Student: This site on a Bacillota reverse transcriptase mixes greasy leucines, isoleucines and tyrosines with charged arginines and lysines. How does a small helical binder suit both kinds of chemistry?

The target is: MRWNLKLYTTGWLNYYAIAGMRSRIQELNRWLKRRIRMYIWKQWKRPKTRIGNLIALGMSVYWAHKNGYTGKGYWRVAGSGILNHTLTDKYLESLGYDDIAKKYEVLHLNY

The starting minibinder is: GLKKEEKALIAKIKADTKELKSLAKDIKKTSKDIDKDAKDNDTPKLMKDINKFGKLMLRYNIVDLARLRATHALIDVEEEIKDEEDN

Predicted complex (target, then binder):
């Protein structure tokens, strides 16, 4: 009786805890990426610098000029399509910023 | 036996709790370092500290899960010990 209950409880809790952990790590990874984009946008600072970098990252000249003069706050811009499509996860990784969701998956390859 | 397993789980939980406390302290300090790096416009140091923050958060979540698992296992072992003592 208790051995069977222990087996169900331990296995069930491990499954749900691991599944909840993966989702939590993915959410933290998205939050961290947005923080990184915010810092990069803040460091670019000047509209000229922002426009130039947006163009270099593949944005059209028209949209880069429109977005480079945005008055929106850094956190709002960091969560927007402006930076999600230019400062991609792949690009951020190429700059040296770790992707913690990928690191988590390496640690749990056989779950 | 069960008493040996109980002792091991208590030690594991104590060790994990101590590590979580240390990690929380390091996470708080690293968060402050990141704010300073951003203010100083020190991009290399900012990148290093952000990566450190990510590692600490990852480790914290893994150790917290391990502590939870050990806690549930301890509850089961203590109930088994109680049943053997009552019988």
């Amino acid at each position: 009786m208790r051995w069977n209950l222990k087996l169900y409880t331990t296995g069930w809790l491990n499954y749900y805890a691991i599944a909840g952990m993966r989702s939590r790590i993915q959410e933290l990874n998205r939050w961290l990426k947005r923080r990184i984009r915010m810092y990069i946008w803040k460091q670019w600072k000047r509209p000229k610098t922002r426009i130039g970098n947006l163009i270099a990252l593949g944005m059209s000249v028209y949209w880069a000029h429109k977005n480079g003069y945005t008055g929106k706050g850094y956190w709002r811009v960091a969560g927007s399509g402006i930076l999600n499509h230019t400062l991609t996860d792949k690009y951020l990784e190429s700059l040296g910023y770790d992707d913690i969701a990928k690191k988590y998956e390496v640690l749990h390859l056989n779950y | 036996g069960l008493k040996k397993e109980e002792k091991a789980l208590i030690a594991k939980i104590k060790a994990d709790t101590k590590e979580l406390k240390s990690l929380a302290k390091d996470i708080k300090k690293t968060s402050k370092d990141i704010d300073k790096d951003a203010k100083d416009n020190d991009t290399p140091k900012l990148m290093k500290d952000i990566n450190k923050f990510g590692k600490l958060m990852l480790r914290y979540n893994i150790v917290d899960l391990a502590r939870l698992r050990a806690t549930h296992a301890l509850i089961d072992v203590e109930e088994e010990i109680k049943d053997e003592e009552d019988n």

Tutor: It lays its long second helix along the site, with help from the end of its first. Every structure and effect on binding here is computed by a predictive model, not measured. We compare each mutant with the baseline, the best design so far.

Student: What is the expected affinity change for binder Asn51 to Ile?

Tutor: A decrease. Asn51, on the second helix, hydrogen-bonds to the backbone of Gly96 and Asp98 in a target loop. An isoleucine side chain cannot do that, which may explain the loss, though the mutant's placement is too uncertain to interpret.

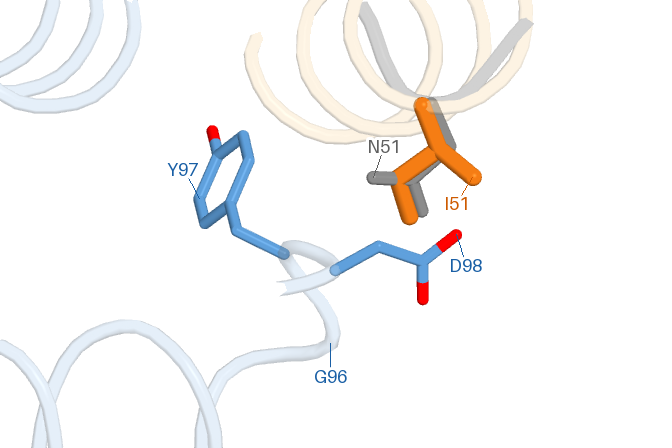
Asn51 to Ile is overlaid on the earlier pose, with the old side chain gray, the new one orange, and target Gly96, Tyr97 and Asp98 blue. Only one of the repeated predictions is pictured each time, with dashes for its possible hydrogen bonds; the text goes by what most predictions agree on, which may be fewer bonds.

Student: Were the binder to carry Leu46 to Phe, how would it fare?

Tutor: Far better, by prediction, and it becomes the baseline. Early in the second helix, leucine rests against target Tyr39, whereas phenylalanine also reaches Arg35, Ile36 and Tyr97. The larger ring plausibly fills this hydrophobic patch more completely. Binder Thr43 also gains hydrogen bonds to target Tyr39, although binder Ile34, Ile50 and Phe53 give up some packing.

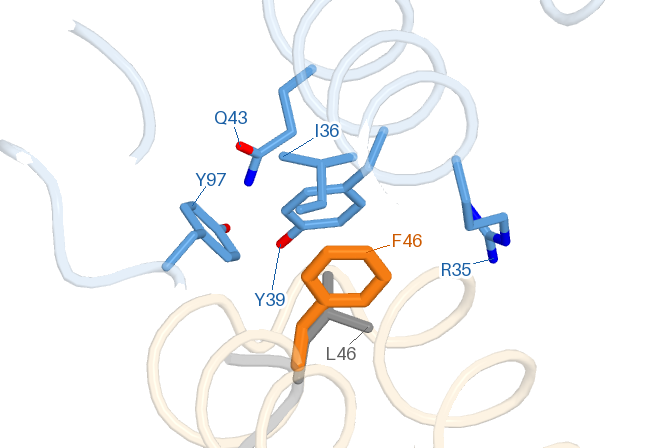
Leu46 to Phe is shown with target Arg35, Ile36, Tyr39 and Tyr97.

Student: Would Lys55 to Asp compromise the binder's hold?

Tutor: Unlikely; the hold is predicted to tighten. Lys55, on the second helix, only grazes target Asp98, and in the starting design it lies near the like charge of target Lys103. Aspartate forms a salt bridge with that lysine, probably turning repulsion into attraction. This substitution is carried forward.

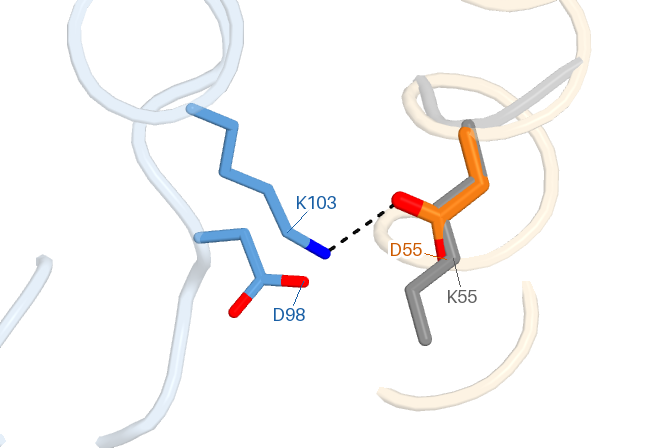
Lys55 to Asp is shown with target Asp98 and Lys103.

Student: After Asn51 to Tyr with Glu80 to Arg, does it bind more or less avidly?

Tutor: Less avidly, the model suggests. Tyrosine still touches target Asp98 but loses the hydrogen bonds to the loop backbone. Position 80, far along the second helix, has no lasting target contact in either form. I suspect the lost bonds, but the substitutions are not separated.

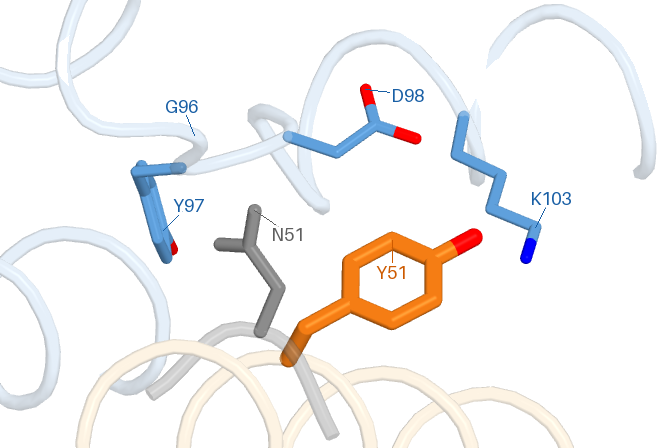
Asn51 to Tyr appears beside target Gly96, Tyr97, Asp98 and Lys103.

Student: Does Thr43 to Asn with Leu58 to Ile bind less well than the baseline?

Tutor: Yes, less well, as predicted by the model. At the start of the second helix, asparagine keeps threonine's hydrogen bonds to target Tyr39 and Gln43. Further along, isoleucine keeps leucine's contacts with target Lys103, Tyr104 and Leu107, and trades Ile25 for Ile100. Shape may matter, but such similar contacts leave the cause unclear.

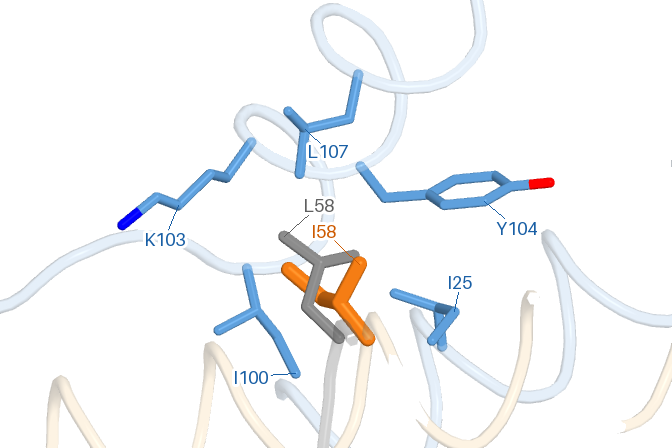
Leu58 to Ile appears among target Ile25, Ile100, Lys103, Tyr104 and Leu107.

Student: I'm thinking about Phe46 to Val with Ile50 to Tyr. Is it worth it?

Tutor: Probably not; binding is predicted to fall sharply. Valine keeps target Tyr39 but no longer reaches Arg35 or Ile36. A helical turn away, Ile50 sits against target Ile36 and Tyr97, and tyrosine adds contact with Leu32 and a hydrogen bond to Arg35. A gap at 46, crowding at 50, or both could outweigh those additions.

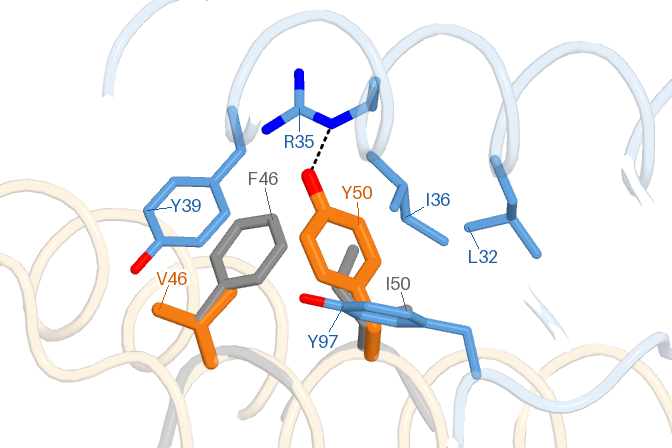
Phe46 to Val and Ile50 to Tyr are shown with target Leu32, Arg35, Ile36, Tyr39 and Tyr97.

Student: What affinity change is expected from Ile50 to Lys?

Tutor: A large decrease. The mutant has no reliable modelled position, so its contacts are unknown. Presumably a charged amine is costly to bury where isoleucine nestles against target Ile36 and Tyr97.

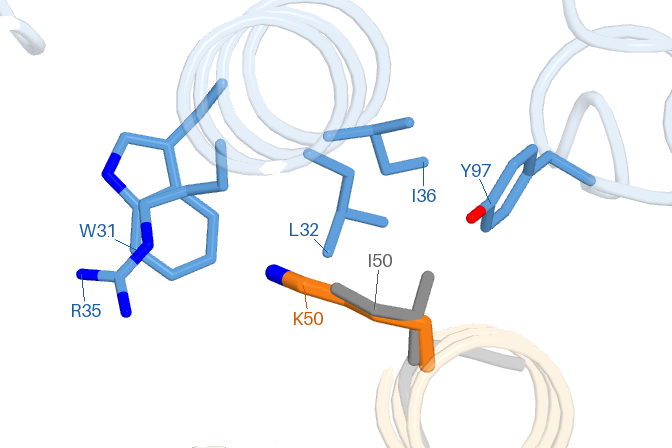
Ile50 to Lys is drawn with target Leu32, Arg35, Ile36 and Tyr97.

Student: How would a binder carrying Met47 to Ile fare?

Tutor: Its predicted binding is on par with the baseline, so methionine stays. From the second helix, methionine lies against target Leu95, Gly96 and Tyr97, while isoleucine meets Ile36, Leu95 and Gly96. Either hydrophobic shape seems adequate.

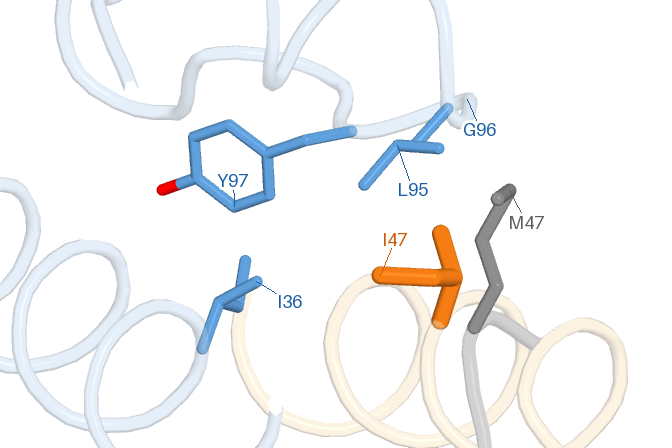
Met47 to Ile is shown with target Ile36, Leu95, Gly96 and Tyr97.

Student: Would Thr43 to Leu with Glu80 to Ala compromise the hold?

Tutor: Yes, a weaker hold is predicted. Leucine keeps the packing and the bond from its own backbone to target Tyr39, but loses the side-chain hydrogen bonds to Tyr39 and Gln43. Binder Asn41 picks up target Gln43 instead, and position 80 still has no steady partner. Losing the hydroxyl is a plausible cause, though it is not isolated.

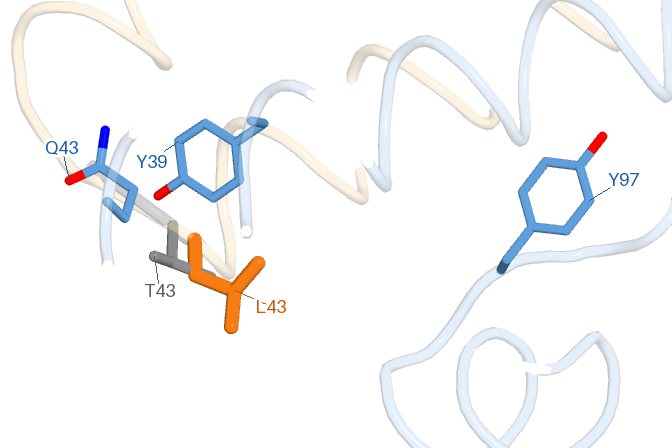
Thr43 to Leu appears beside target Tyr39, Gln43 and Tyr97.

Student: After Asn51 to His, is binding more or less avid?

Tutor: Far less avid, in the prediction. Yet histidine keeps the hydrogen bonds to the backbone of target Gly96 and Asp98 and adds contact with Tyr97, while binder Met47 loses touch with target Gly96. The contacts don't explain so large a drop. Perhaps the loop suits a compact amide better than a ring.

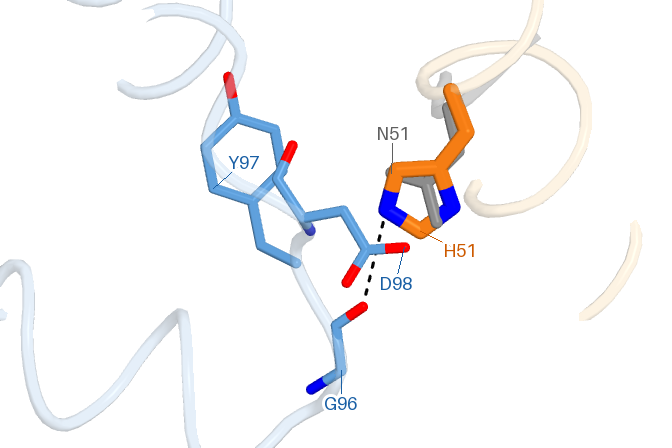
Asn51 to His is drawn with target Gly96, Tyr97 and Asp98.

Student: Does the His72 to Phe mutant bind less well?

Tutor: No, it is expected to bind about as well. Late in the second helix, either ring leans on target Leu13, so a greasier one apparently adds little. Histidine stays.

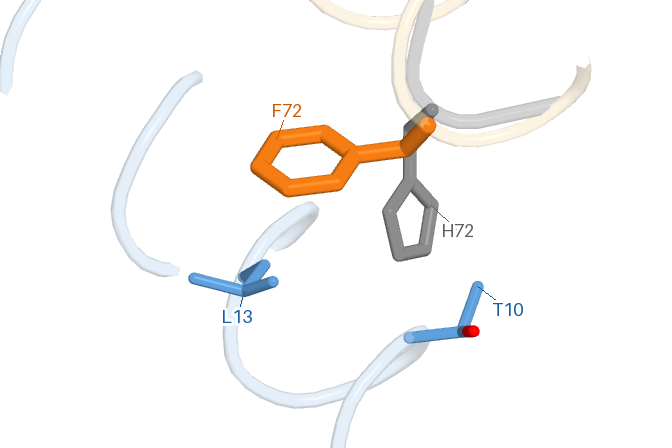
His72 to Phe is shown with target Thr10 and Leu13.

Student: Is Asp35 to Ile worth making?

Tutor: Probably not; binding is predicted to fall. Binder Asp35, on the first helix, forms a salt bridge with target Arg35. Isoleucine has no charge to offer and finds no steady contact in exchange, which likely accounts for the loss.

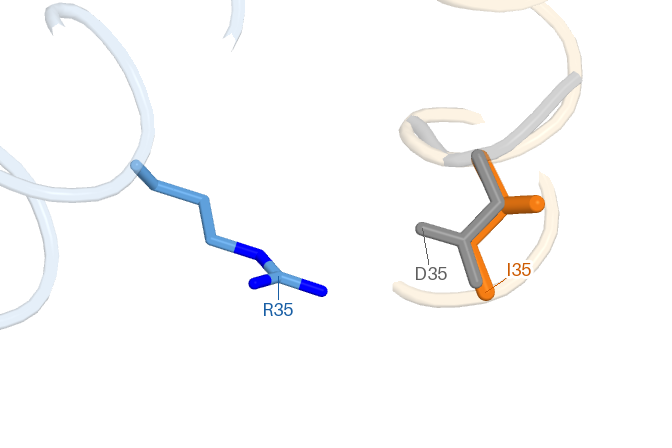
Asp35 to Ile appears with target Arg35.

Student: What is the expected affinity change for Asp42 to Phe?

Tutor: A large decrease. Asp42, in the loop between the binder's helices, only brushes target Tyr39. Phenylalanine lies against target Gln43 and bonds to it through its own backbone, but neighbouring binder Thr43 loses its side-chain hydrogen bonds to target Tyr39 and Gln43, along with its packing. Aspartate may help hold this turn in shape.

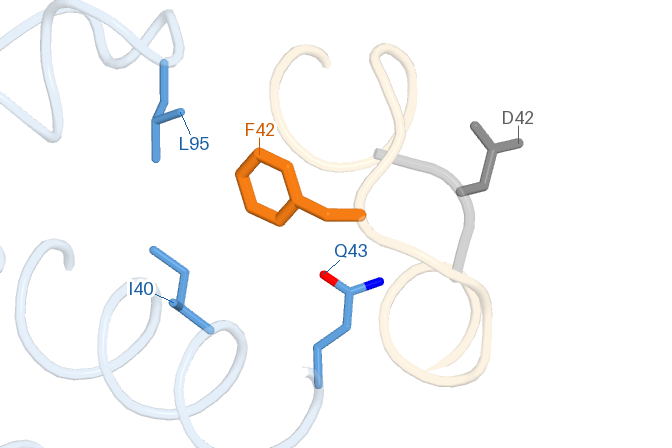
Asp42 to Phe is shown with the old binder overlaid on the new pose, beside target Ile40, Gln43 and Leu95.

Student: Were the binder to carry Ala38 to Ser, how would it fare?

Tutor: Likely on par with the baseline, the model says. Both small side chains sit against target Tyr39 from the first helix, and the hydroxyl brings no evident benefit. Alanine stays.

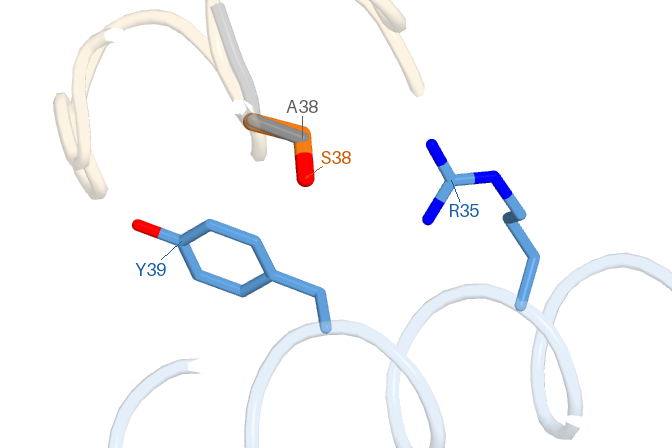
Ala38 to Ser is drawn with target Arg35 and Tyr39.

Student: Would Ile34 to Val with Asp76 to Arg compromise the hold?

Tutor: Unlikely; the predicted hold tightens, and both enter the baseline. On the first helix, either residue at 34 just skims target Arg35. Late in the second, either residue at 76 rests against target Lys6. Binder Asn51 gains contact with target Tyr97, but that hardly explains the gain, and charge alone would argue against arginine beside lysine. Neither substitution can take the credit by itself.

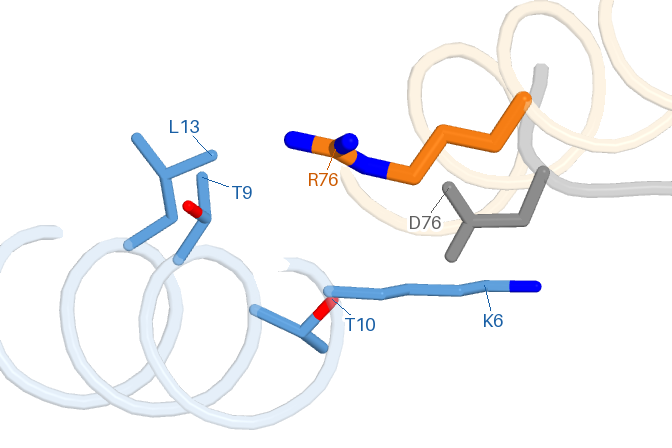
Asp76 to Arg appears with target Lys6, Thr9, Thr10 and Leu13.

Student: After Phe53 to Leu, does it bind more or less avidly?

Tutor: Apparently neither; computed binding looks unchanged, and phenylalanine stays. Both side chains meet target Leu32 from the second helix. Binder Met57 gains contact with that leucine as binder Ile50 loses it, suggesting that the packing simply redistributes.

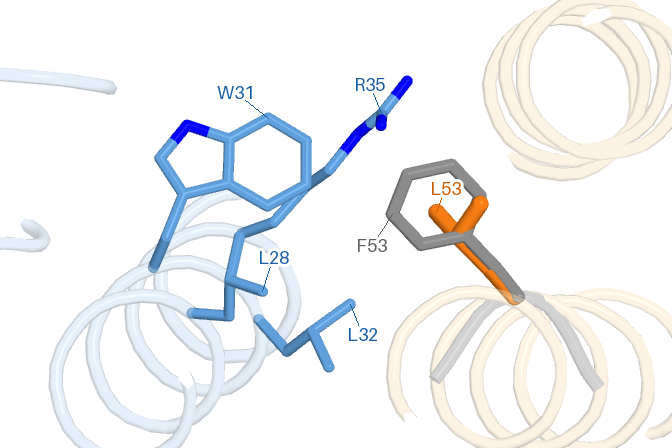
Phe53 to Leu is shown among target Leu28, Trp31, Leu32 and Arg35.

Student: Does Asn41 to Tyr bind less well than the baseline?

Tutor: No, about as well, by prediction. Asparagine in the binder's loop scarcely reaches target Tyr39 and Gln43. Tyrosine settles against Gln43, but this peripheral contact seems to earn nothing, so it is not kept.

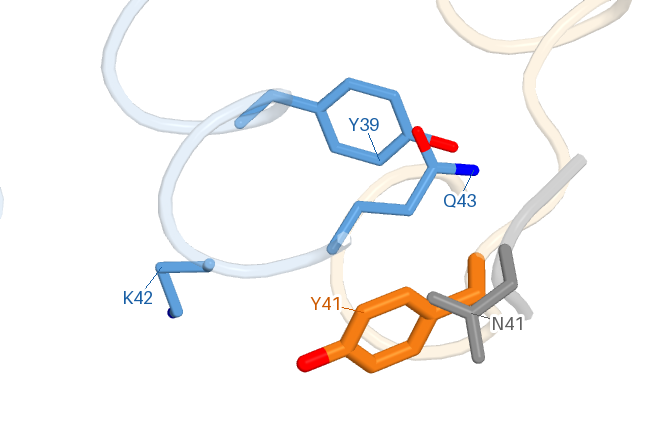
Asn41 to Tyr is drawn with target Tyr39, Lys42 and Gln43.

Student: What about Asp55 to Asn with Arg69 to Val? Is that worthwhile?

Tutor: Not for binding; no change is expected, and neither is kept. At 55, the salt bridge to target Lys103 gives way to hydrogen bonds with Asp98 and Lys103. Further along the helix, Arg69 hydrogen-bonds to target Asn14 and touches Ile18, whereas valine rests against Tyr8 and Asn14. A neutral polar residue may suffice at 55, although the substitutions could be offsetting each other.

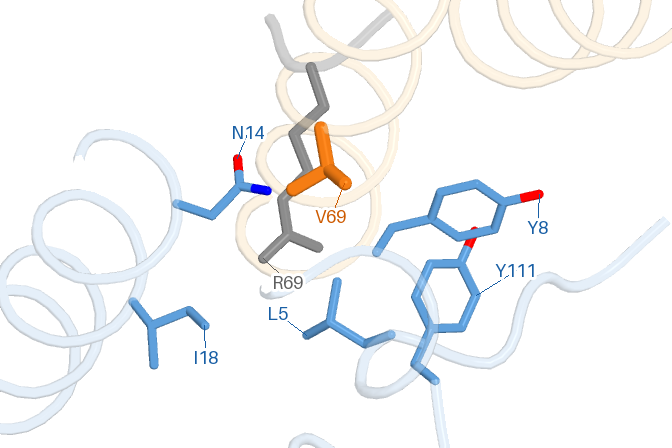
Arg69 to Val appears with target Tyr8, Asn14, Ile18 and Tyr111.

Student: Which design ranks best overall?

Tutor: The one carrying Ile34 to Val, Leu46 to Phe, Lys55 to Asp and Asp76 to Arg. It is predicted to bind far better than the start, with a confidently modelled interface.

Its sequence is: GLKKEEKALIAKIKADTKELKSLAKDIKKTSKDVDKDAKDNDTPKFMKDINKFGDLMLRYNIVDLARLRATHALIRVEEEIKDEEDN

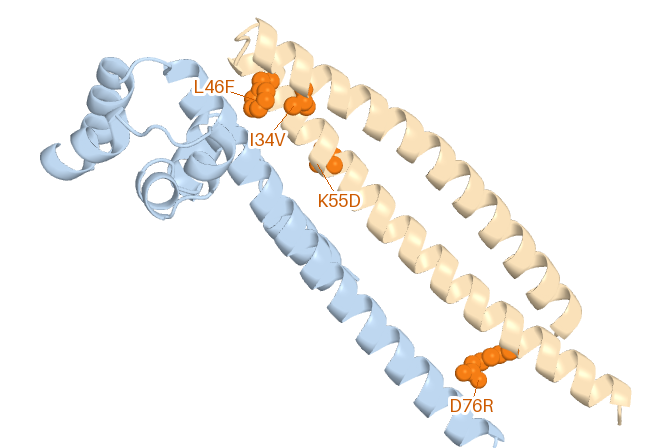
The whole final complex shows the target in pale blue and the binder in pale orange, with side chains that differ from the start as orange spheres.

Student: So what does this target want from a binder?

Tutor: The predictions favor a hydrophobic centre, with binder Phe46 and Ile50 against the patch around target Ile36, Tyr39 and Tyr97, and Leu58 retained further along. Around it they favor well-fitted polar groups: binder Thr43 for target Tyr39 and Gln43, Asn51 for the target's loop backbone, Asp35 for target Arg35, and aspartate, or perhaps asparagine, at 55 for target Lys103. Binder Val34 and Arg76 are supported only as a pair, while positions 38, 41, 47, 53 and 72 tolerate the alternatives tried.

They argue against lysine at binder position 50 or 55, a greasy or ringed replacement for Asn51, removing the acid at 35, and shrinking 46 while enlarging 50. They also favor keeping Asp42 over a bulky aromatic, since even a residue with little target contact may support its neighbour's bonds.